# Computational notebook: nanobody edits against a hydrogenase formation chaperone

The target is a bacterial hydrogenase formation chaperone of the HypC/HybG/HupF family; the sequence shown may be one domain of it.

Target: MCLAVPCKVIEIEGRHALVEGAGHRRQVETLLLKNKDVRVGDYLLVHEELAITILPTDEALRILKMIESLSELPGVH

Starting nanobody: EVQLQASGGGLVQAGGSLRLSCAASGSIFRVLTWAWYRQSPGKERELVAKSLSDRIKYADSVKGRFTISNDAAKNTVDLQMNSLKPEDTAVYYCNALVLLPGAVPFMAEHVWGQGTQVTVSS

The two are predicted to dock like this:
């Protein structure tokens, strides 16, 4: 069981996007977002290498703050 | 506590058909992918069919004979198996990548069903 986390779109490349999350850039597959208007600067909910949905920016930032808080607790990944 | 329950296996003559079904139960926000795997004695588990959105992938050995389909409203996936061969004899397992509901952060996990035996006699 792993977190699905918000990542910011840096670049769009066909069926993939380059995203940035937790200080790392990585390529994710965007097949679940087919027919969605994904743009640079959007936040995507990402699990492993799969983009799940587009998040509103304010929601993504709230989720990122919550995830940061969890990483400060002992025994939380 | 997401669980997958597979059904529909059994004994069938070569050339026959079977339809496997797999239902997901428990607290699920969304199923992201569905897959069917199979395992024959002495072999490693192999992918049979995988569904991601409208993209479907089949193992070469089953293309044209097997069809995967799902019902998002029921959280079920089916595998229609036609023109069965003795080589299709195996335990079939369903798998889903599920997004879990509830409080943040969002959590996802792969869930496996118990196997269902398919036996194809000549």
């Amino acid at each position: 069981m792993c977190l699905a986390v918000p990542c910011k779109v840096i670049e769009i490349e066909g069926r993939h996007a380059l995203v940035e999350g937790a200080g790392h850039r990585r390529q994710v597959e965007t097949l679940l977002l087919k027919n969605k208007d994904v743009r640079v600067g959007d936040y995507l909910l990402v699990h492993e290498e799969l983009a799940i949905t587009i998040l509103p920016t304010d929601e993504a930032l709230r989720i990122l703050k919550m995830i940061e808080s969890l990483s400060e607790l002992p025994g939380v990944h | 506590e997401v669980q997958l329950q597979a059904s529909g296996g059994g004994l069938v003559q070569a050339g026959g058909s079977l339809r496997l079904s797999c239902a997901a139960s428990g607290s699920i926000f969304r199923v992201l992918t569905w897959a069917w795997y199979r395992q024959s004695p002495g072999k490693e588990r192999e992918l049979v069919a995988k569904s991601l959105s409208d993209r479907i992938k089949y193992a070469d050995s089953v293309k044209g004979r097997f069809t995967i389909s799902n019902d998002a409203a029921k959280n079920t996936v089916d595998l229609q198996m036609n023109s069965l061969k003795p080589e299709d004899t195996a335990v079939y397992y369903c798998n889903a990548l599920v997004l879990l509901p509830g409080a943040v952060p969002f959590m996802a996990e792969h869930v496996w069903g118990q196997g269902t035996q398919v036996t194809v006699s000549s």

Everything said here about structure and binding is inferred by computation; none of it has been observed in an experiment. Residues are numbered sequentially along each chain, not by an antibody scheme.

## Phe106→Tyr

The first candidate changes one residue in CDR3, the nanobody's longest binding loop. Phe106 is a large, purely hydrophobic aromatic residue. The model finds no trustworthy placement for the starting design, so no contacts can be assigned to it. The edit keeps the ring and adds a hydroxyl.

The candidate is a better predicted binder and becomes the incumbent. Tyr106 now has a readable position: its backbone hydrogen-bonds with the backbone of target Ala4, its side chain packs against Leu45 and Ile63, and it hydrogen-bonds to Glu59 on a target helix. A likely reason is that tyrosine offers both an aromatic surface for the hydrophobic residues and a polar group for the acid.

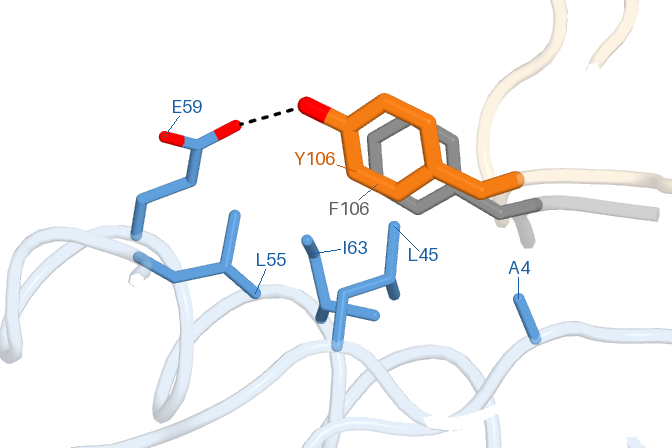
Close-up of Phe106→Tyr with the old side chain in gray, the new one in orange and target residues Ala4, Leu45, Leu55, Glu59 and Ile63 in blue. The close-ups each come from a single predicted structure, whose polar contacts are dashed; a bond that most other predictions lack is treated as absent in the text.

## Leu99→Tyr

Leu99, also in CDR3, packs against target Ile52, a strand residue. The edit replaces a compact aliphatic side chain with a larger aromatic one bearing a hydroxyl.

The model ranks this candidate worse, and the incumbent stays. The predicted placement is no longer reliable, so there are no new contacts to describe. Perhaps the bulkier, more polar side chain suits the space beside Ile52 less well than leucine does.

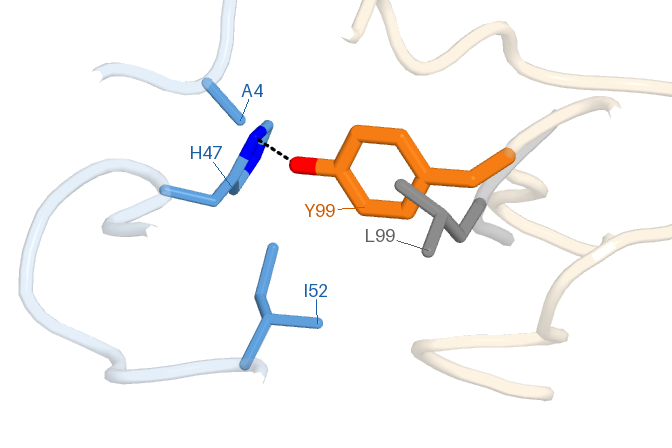
Close-up of Leu99→Tyr with target residues Ala4, His47 and Ile52.

## His110→Arg

His110 lies near the end of CDR3 and makes only marginal contact with target Glu48. Arginine is longer and carries a full positive charge.

Predicted binding is essentially unchanged, and the incumbent is kept. Arg110 forms no lasting contact with the target, not even with the acidic Glu48. The position probably sits too far out for its side chain to matter much.

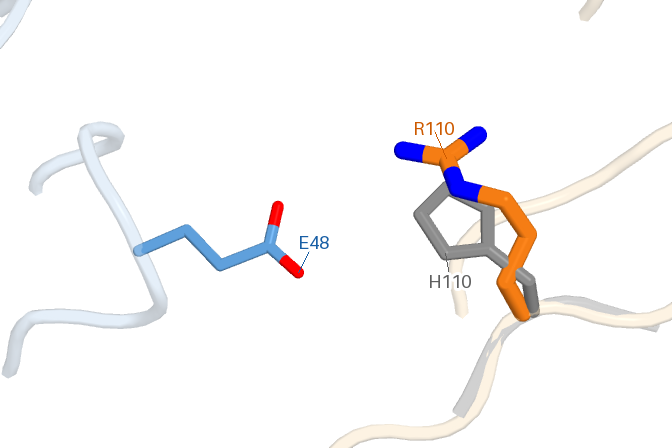
Close-up of His110→Arg with target residue Glu48.

## Ser53→Trp

Ser53 is a small polar residue in CDR2. It lightly touches Leu31, Leu32 and Lys34, all in one target loop. Tryptophan, the largest of the side chains, takes its place.

Predicted affinity decreases sharply, so the edit is dropped. The model loses its dependable pose, leaving nothing to show where Trp53 would go. The likeliest problem is size: a side chain this large may not fit where serine sits close to the loop.

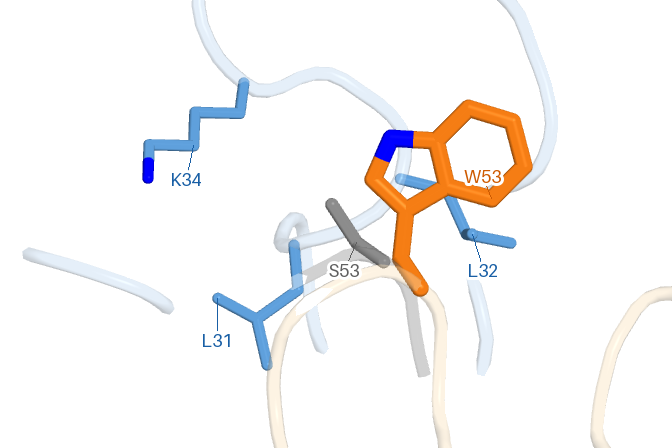
Close-up of Ser53→Trp with target residues Leu31, Leu32 and Lys34.

## Asp54→Ala

The neighboring CDR2 residue, Asp54, forms a salt bridge with target Lys34 and packs along it. Alanine removes the charge and most of the side chain.

This candidate is much less likely to bind, by the model, and the incumbent remains. Its placement cannot be trusted either. Losing the negative charge that pairs with Lys34 is a plausible cause, since alanine can offer that lysine nothing equivalent.

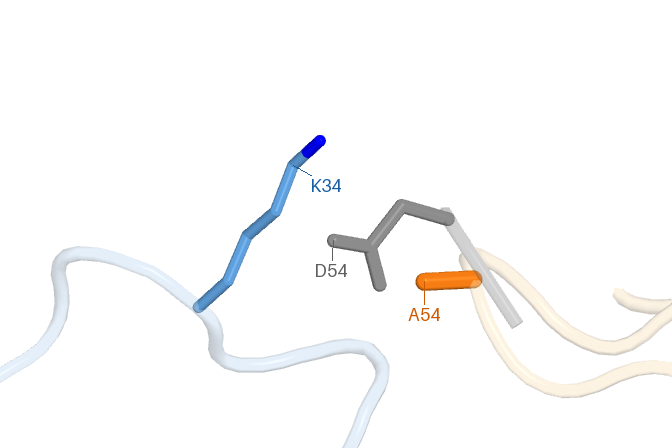
Close-up of Asp54→Ala with target residue Lys34.

## Leu32→Gly

In CDR1, the binder's Leu32 packs against two target residues, Ile52 and the target's own Leu32. Glycine takes away the whole side chain.

The edit is predicted to impair binding severely, and it is not carried forward. No reliable pose survives. Glycine has no side chain to cover these two hydrophobic residues, which probably accounts for much of the loss.

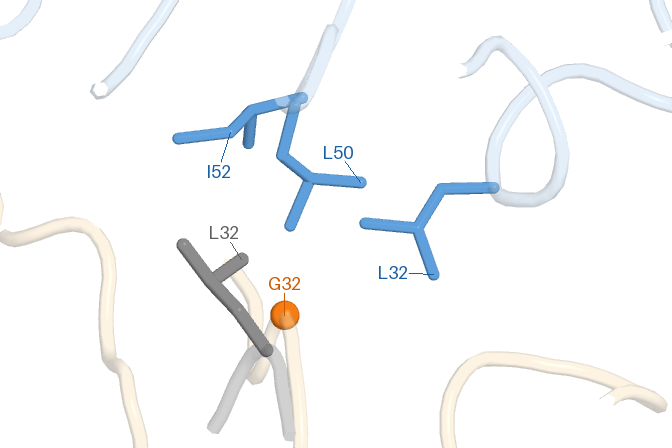
Close-up of Leu32→Gly with target residues Leu32, Leu50 and Ile52.

## Pro101→Arg

Pro101 is a CDR3 residue with no stable contact to the target. The edit swaps a rigid, uncharged residue for a long, positively charged one.

The candidate ranks far better and becomes the incumbent, now carrying Tyr106 and Arg101. Yet Arg101 makes no stable target contact in this model either, so the contacts do not explain the size of the gain.

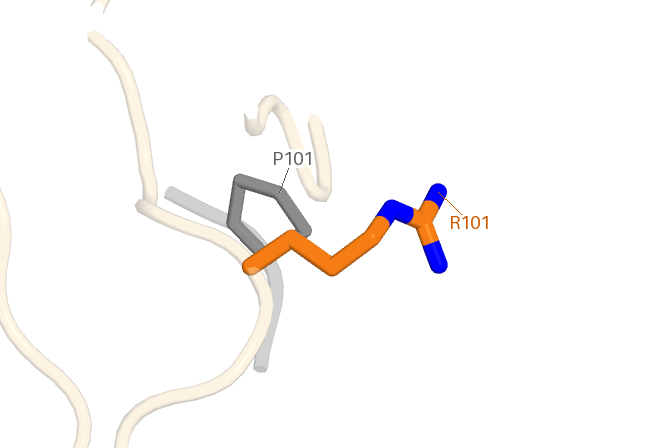
Close-up of Pro101→Arg, with no target residue close enough to be drawn.

## Arg30→Thr

Arg30, in CDR1, uses its side chain to hydrogen-bond to the backbone of target Ile52. Threonine is also polar, but much shorter and uncharged.

By the model, this is a poorer binder, and Arg30 stays. Thr30 finds no steady partner on the target, and nearby, the binder's Leu32 stops packing against the target's Leu32. The shorter side chain probably cannot replace arginine's hydrogen bond.

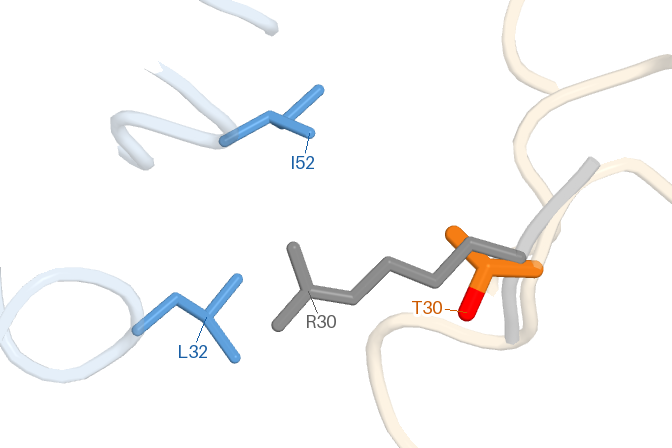
Close-up of Arg30→Thr with target residues Leu32 and Ile52.

## Tyr106→Leu

This edit returns to position 106, where the incumbent's tyrosine pairs backbone to backbone with Ala4, packs on Leu45 and Ile63, and hydrogen-bonds to Glu59. Leucine stays hydrophobic but has neither ring nor hydroxyl.

Predicted affinity decreases by a large margin, and the incumbent is unchanged. The pose becomes unreliable. Leucine cannot hydrogen-bond to Glu59 through its side chain and offers no aromatic surface, either of which could contribute to the loss.

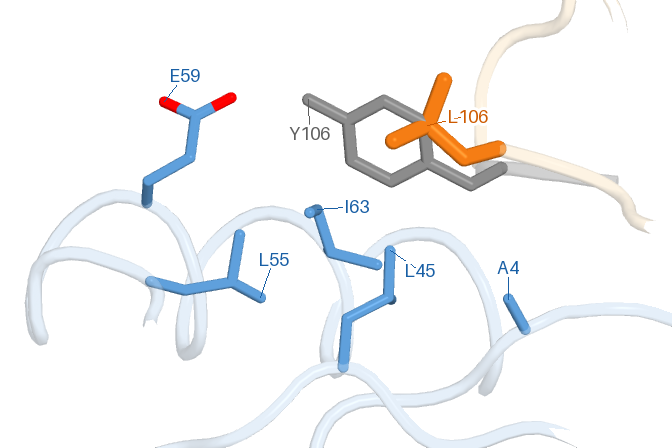
Close-up of Tyr106→Leu with target residues Ala4, Leu45, Leu55, Glu59 and Ile63.

## Ala108→Gly

Ala108 sits further along CDR3. Its backbone hydrogen-bonds with the backbone of target Cys2, and its small side chain packs on His47. Glycine removes only a methyl group.

Even so, the candidate ranks worse and is set aside. The backbone pairing with Cys2 persists, but the packing on His47 is gone, as is that of the adjacent Glu109 on Met1. The lost hydrophobic contact at 108 is a reasonable explanation.

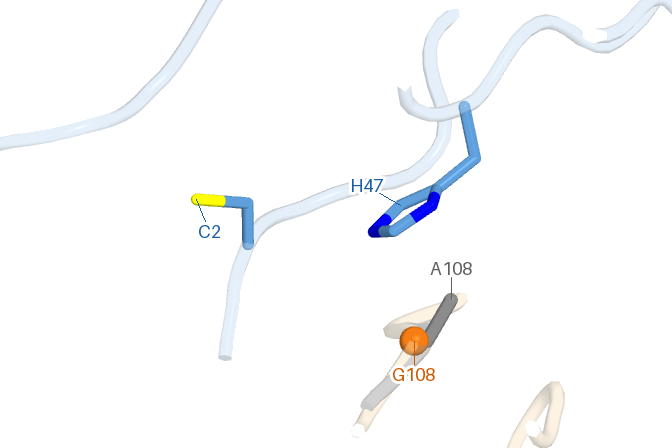
Close-up of Ala108→Gly with target residues Cys2 and His47.

## Leu100→Trp

Leu100 of CDR3 packs against Met1, at the start of the target chain. Tryptophan is also hydrophobic, but considerably larger and aromatic.

The model considers this candidate less likely to bind, so leucine is retained. Trp100 still packs on Met1. Around it, however, contacts are exchanged: Val104 gains Leu3 and Leu70 but loses Met66, Pro105 trades Leu3 for Ile63, and the binder's Leu32 leaves the target's Leu32. The added bulk may be disturbing its neighbors.

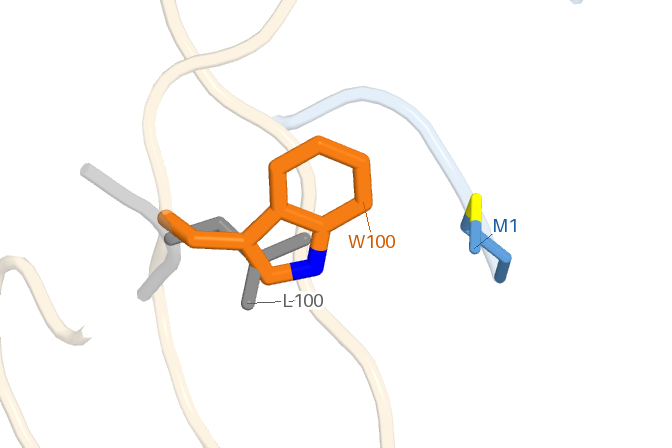
Close-up of Leu100→Trp with target residue Met1.

## Ala108→Val

Position 108 is edited again, this time toward a larger side chain. In the incumbent, Ala108 pairs through its backbone with Cys2 and packs on His47. Valine adds modest, branched hydrophobic bulk.

Predicted affinity increases, and the edit joins Tyr106 and Arg101 in the incumbent. Val108 keeps both earlier contacts and also packs on Cys2. Two other contacts disappear, Leu99 with Ile52 and Glu109 with Met1, so the gain is not a simple matter of more contacts. Better hydrophobic coverage at 108 is the likely benefit.

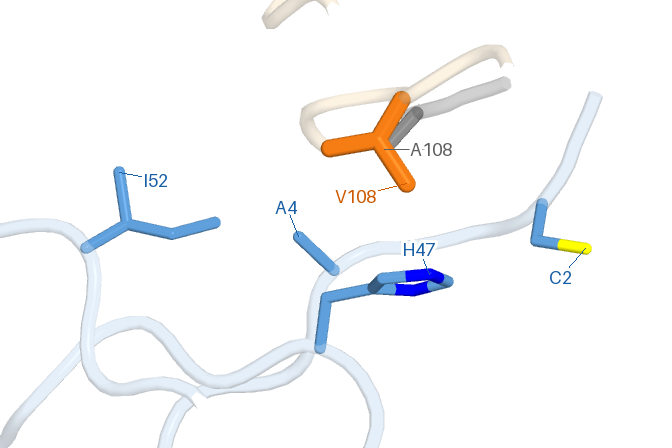
Close-up of Ala108→Val with target residues Cys2, Ala4, His47 and Ile52.

## Tyr106→Arg

Here the incumbent's Tyr106, with its Ala4 pairing, its packing on Leu45 and Ile63 and its hydrogen bond to Glu59, gives way to a positively charged residue facing that same acid.

The result is a poorer predicted binder, and tyrosine stays. Arg106 does form a salt bridge with Glu59, and it keeps the Ala4 pairing and the Leu45 packing. It loses Ile63, as does Val104, and Ser53 gives up a hydrogen bond to the backbone of Leu31. The charge pairing apparently does not make up for the lost aromatic packing.

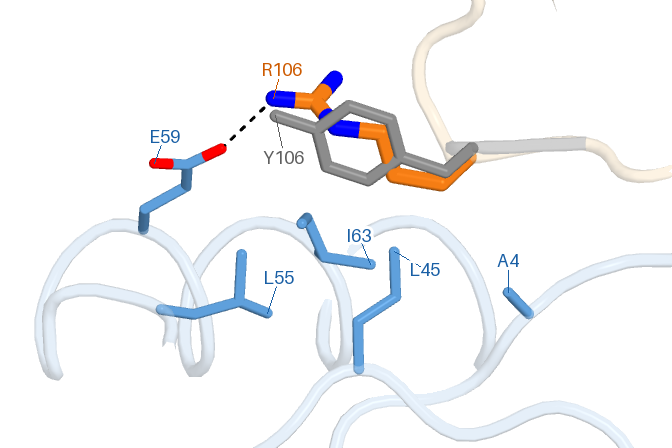
Close-up of Tyr106→Arg with target residues Ala4, Leu45, Leu55, Glu59 and Ile63.

## Leu52→Phe

Leu52, in CDR2, packs on target residues Leu31, Leu32 and Leu50. Phenylalanine remains hydrophobic but is larger and flat.

This edit is predicted to impair binding, and the incumbent stands. Phe52 still reaches Leu31 and Leu32 but not Leu50. Ser53 gains packing on the target's Leu32, whereas the binder's Leu32 loses it and Arg55 drops its salt bridge with Glu29. The ring seems to fit this hydrophobic patch less well than leucine.

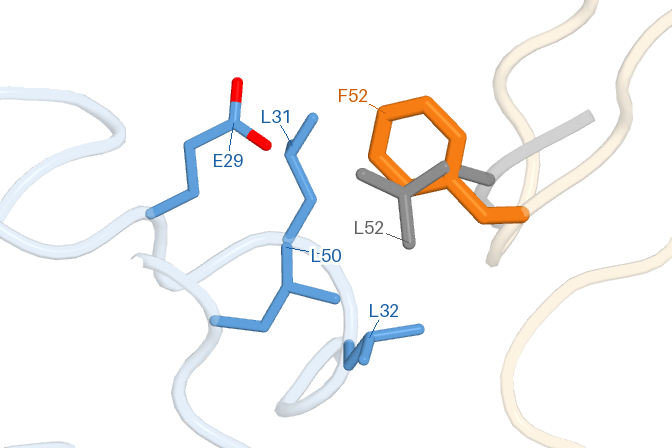
Close-up of Leu52→Phe with target residues Glu29, Leu31, Leu32 and Leu50.

## Met107→Val

Met107 of CDR3 packs on Met1, Cys2 and Leu3 near the start of the target chain. Valine is hydrophobic too, but shorter.

The model separates the two hardly at all, and the incumbent is kept. Val107 touches only Met1, and packing by Leu100, Pro105 and Val108 also thins out. Those losses would suggest a decline, so the contacts do not explain the near tie.

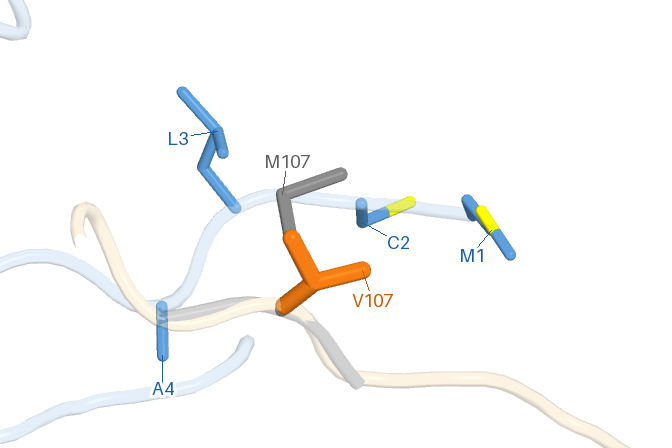
Close-up of Met107→Val with target residues Met1, Cys2, Leu3 and Ala4.

## Tyr106→Met

One more edit tests position 106, replacing the incumbent's tyrosine and its contacts with Ala4, Leu45, Ile63 and Glu59. Methionine is long, flexible and hydrophobic, with no ring or hydroxyl.

The candidate ranks far worse, leaving Tyr106 in place. Met106 retains the backbone pairing with Ala4 and the packing on Leu45, but loses both Ile63 and Glu59. Nearby, Pro105 no longer packs on Ile67. As with leucine, a greasy side chain alone does not seem to replace tyrosine's mix of ring and polar group.

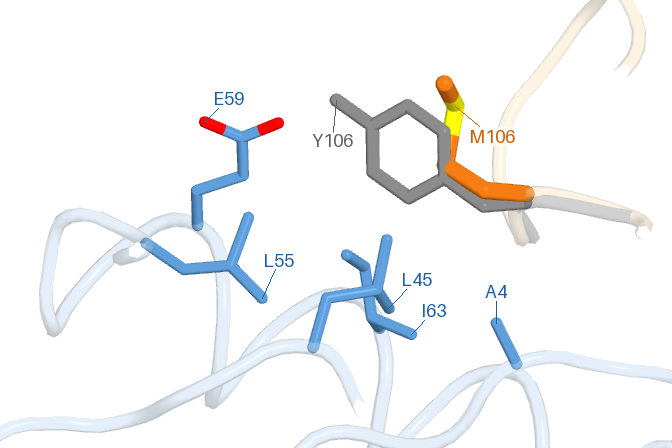
Close-up of Tyr106→Met with target residues Ala4, Leu45, Leu55, Glu59 and Ile63.

## Leu32→Lys

The binder's Leu32 in CDR1, which packs on the target's Leu32 and Ile52, is edited a second time. Lysine has length but ends in a positive charge.

Binding is predicted to suffer badly, and leucine remains. The model no longer gives a dependable pose. Placing a charge against two hydrophobic residues is probably unfavorable.

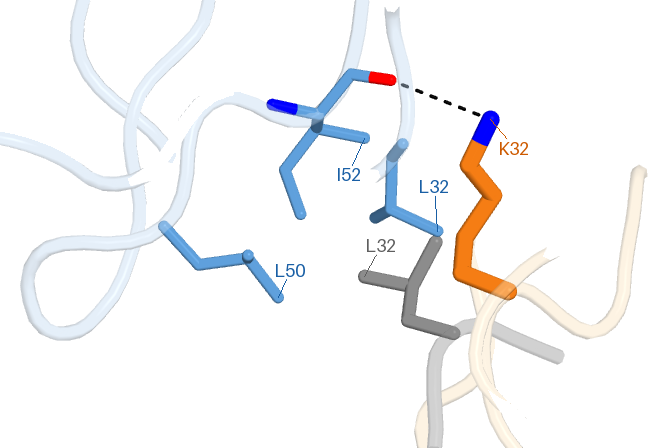
Close-up of Leu32→Lys with target residues Leu32, Leu50 and Ile52.

## Pro105→Leu

Pro105, in CDR3, packs on target Leu3 and on the helix residues Met66 and Ile67. Leucine is similarly hydrophobic, but more flexible.

This candidate is more likely to bind, by the model, and becomes the incumbent. Leu105 holds Leu3 and Met66 while giving up Ile67. Elsewhere, Arg101 forms a salt bridge with Glu59, and Leu99 and Glu109 pack on Ile52 and Met1. Some contacts are lost in exchange, including Ser53's hydrogen bond to Leu31. The new salt bridge may contribute to the gain, though the model cannot separate it from the other shifts.

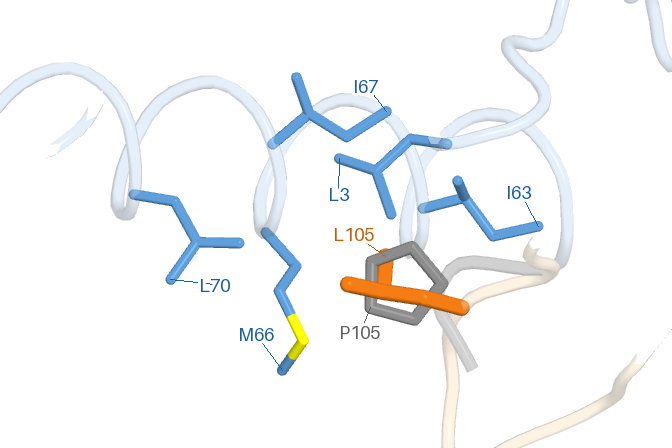
Close-up of Pro105→Leu with target residues Leu3, Ile63, Met66, Ile67 and Leu70.

## The final incumbent

The best design overall carries Phe106→Tyr + Pro101→Arg + Ala108→Val + Pro105→Leu, and it ranks far better than the starting nanobody. Its predicted interface is now confident.

Final nanobody: EVQLQASGGGLVQAGGSLRLSCAASGSIFRVLTWAWYRQSPGKERELVAKSLSDRIKYADSVKGRFTISNDAAKNTVDLQMNSLKPEDTAVYYCNALVLLRGAVLYMVEHVWGQGTQVTVSS

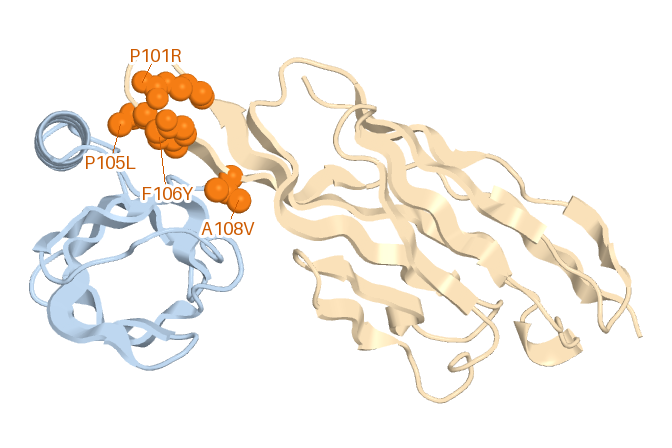
The whole final complex, with the target in pale blue, the binder in pale orange and the side chains that differ from the start as orange spheres.

## What this target wants from a binder

The predictions favor a CDR3 that lies along the target's first residues and reaches its helices. Position 106 is the most thoroughly tested: tyrosine outranks phenylalanine, leucine, methionine and arginine, which suggests that Leu45, Ile63 and Glu59 together call for an aromatic ring with a polar group. Either quality alone falls short.

At 108, predicted binding improves from glycine to alanine to valine, so modest hydrophobic bulk beside Cys2 and His47 is favored. Leucine is preferred to proline at 105, and to the larger aromatics tried at 99 and 100. Position 107 tolerates either methionine or valine. Arginine at 101 is strongly favored, although its salt bridge with Glu59 appears only in the final model, so its early benefit remains unexplained.

CDR1 and CDR2 cover the neighboring surface. Leucine at 32 suits the hydrophobic pair Leu32 and Ile52, where glycine and lysine both fail in the model, and leucine at 52 is favored over phenylalanine. Arginine at 30 is worth keeping for its hydrogen bond to the Ile52 backbone, and an acid at 54 for its pairing with Lys34. Position 53 is better left small than filled with tryptophan.

What the predictions advise against is removing a charge that already has a partner, putting a charge into a hydrophobic contact, or adding large rings where leucine or serine already fits. Position 110 appears to offer little either way.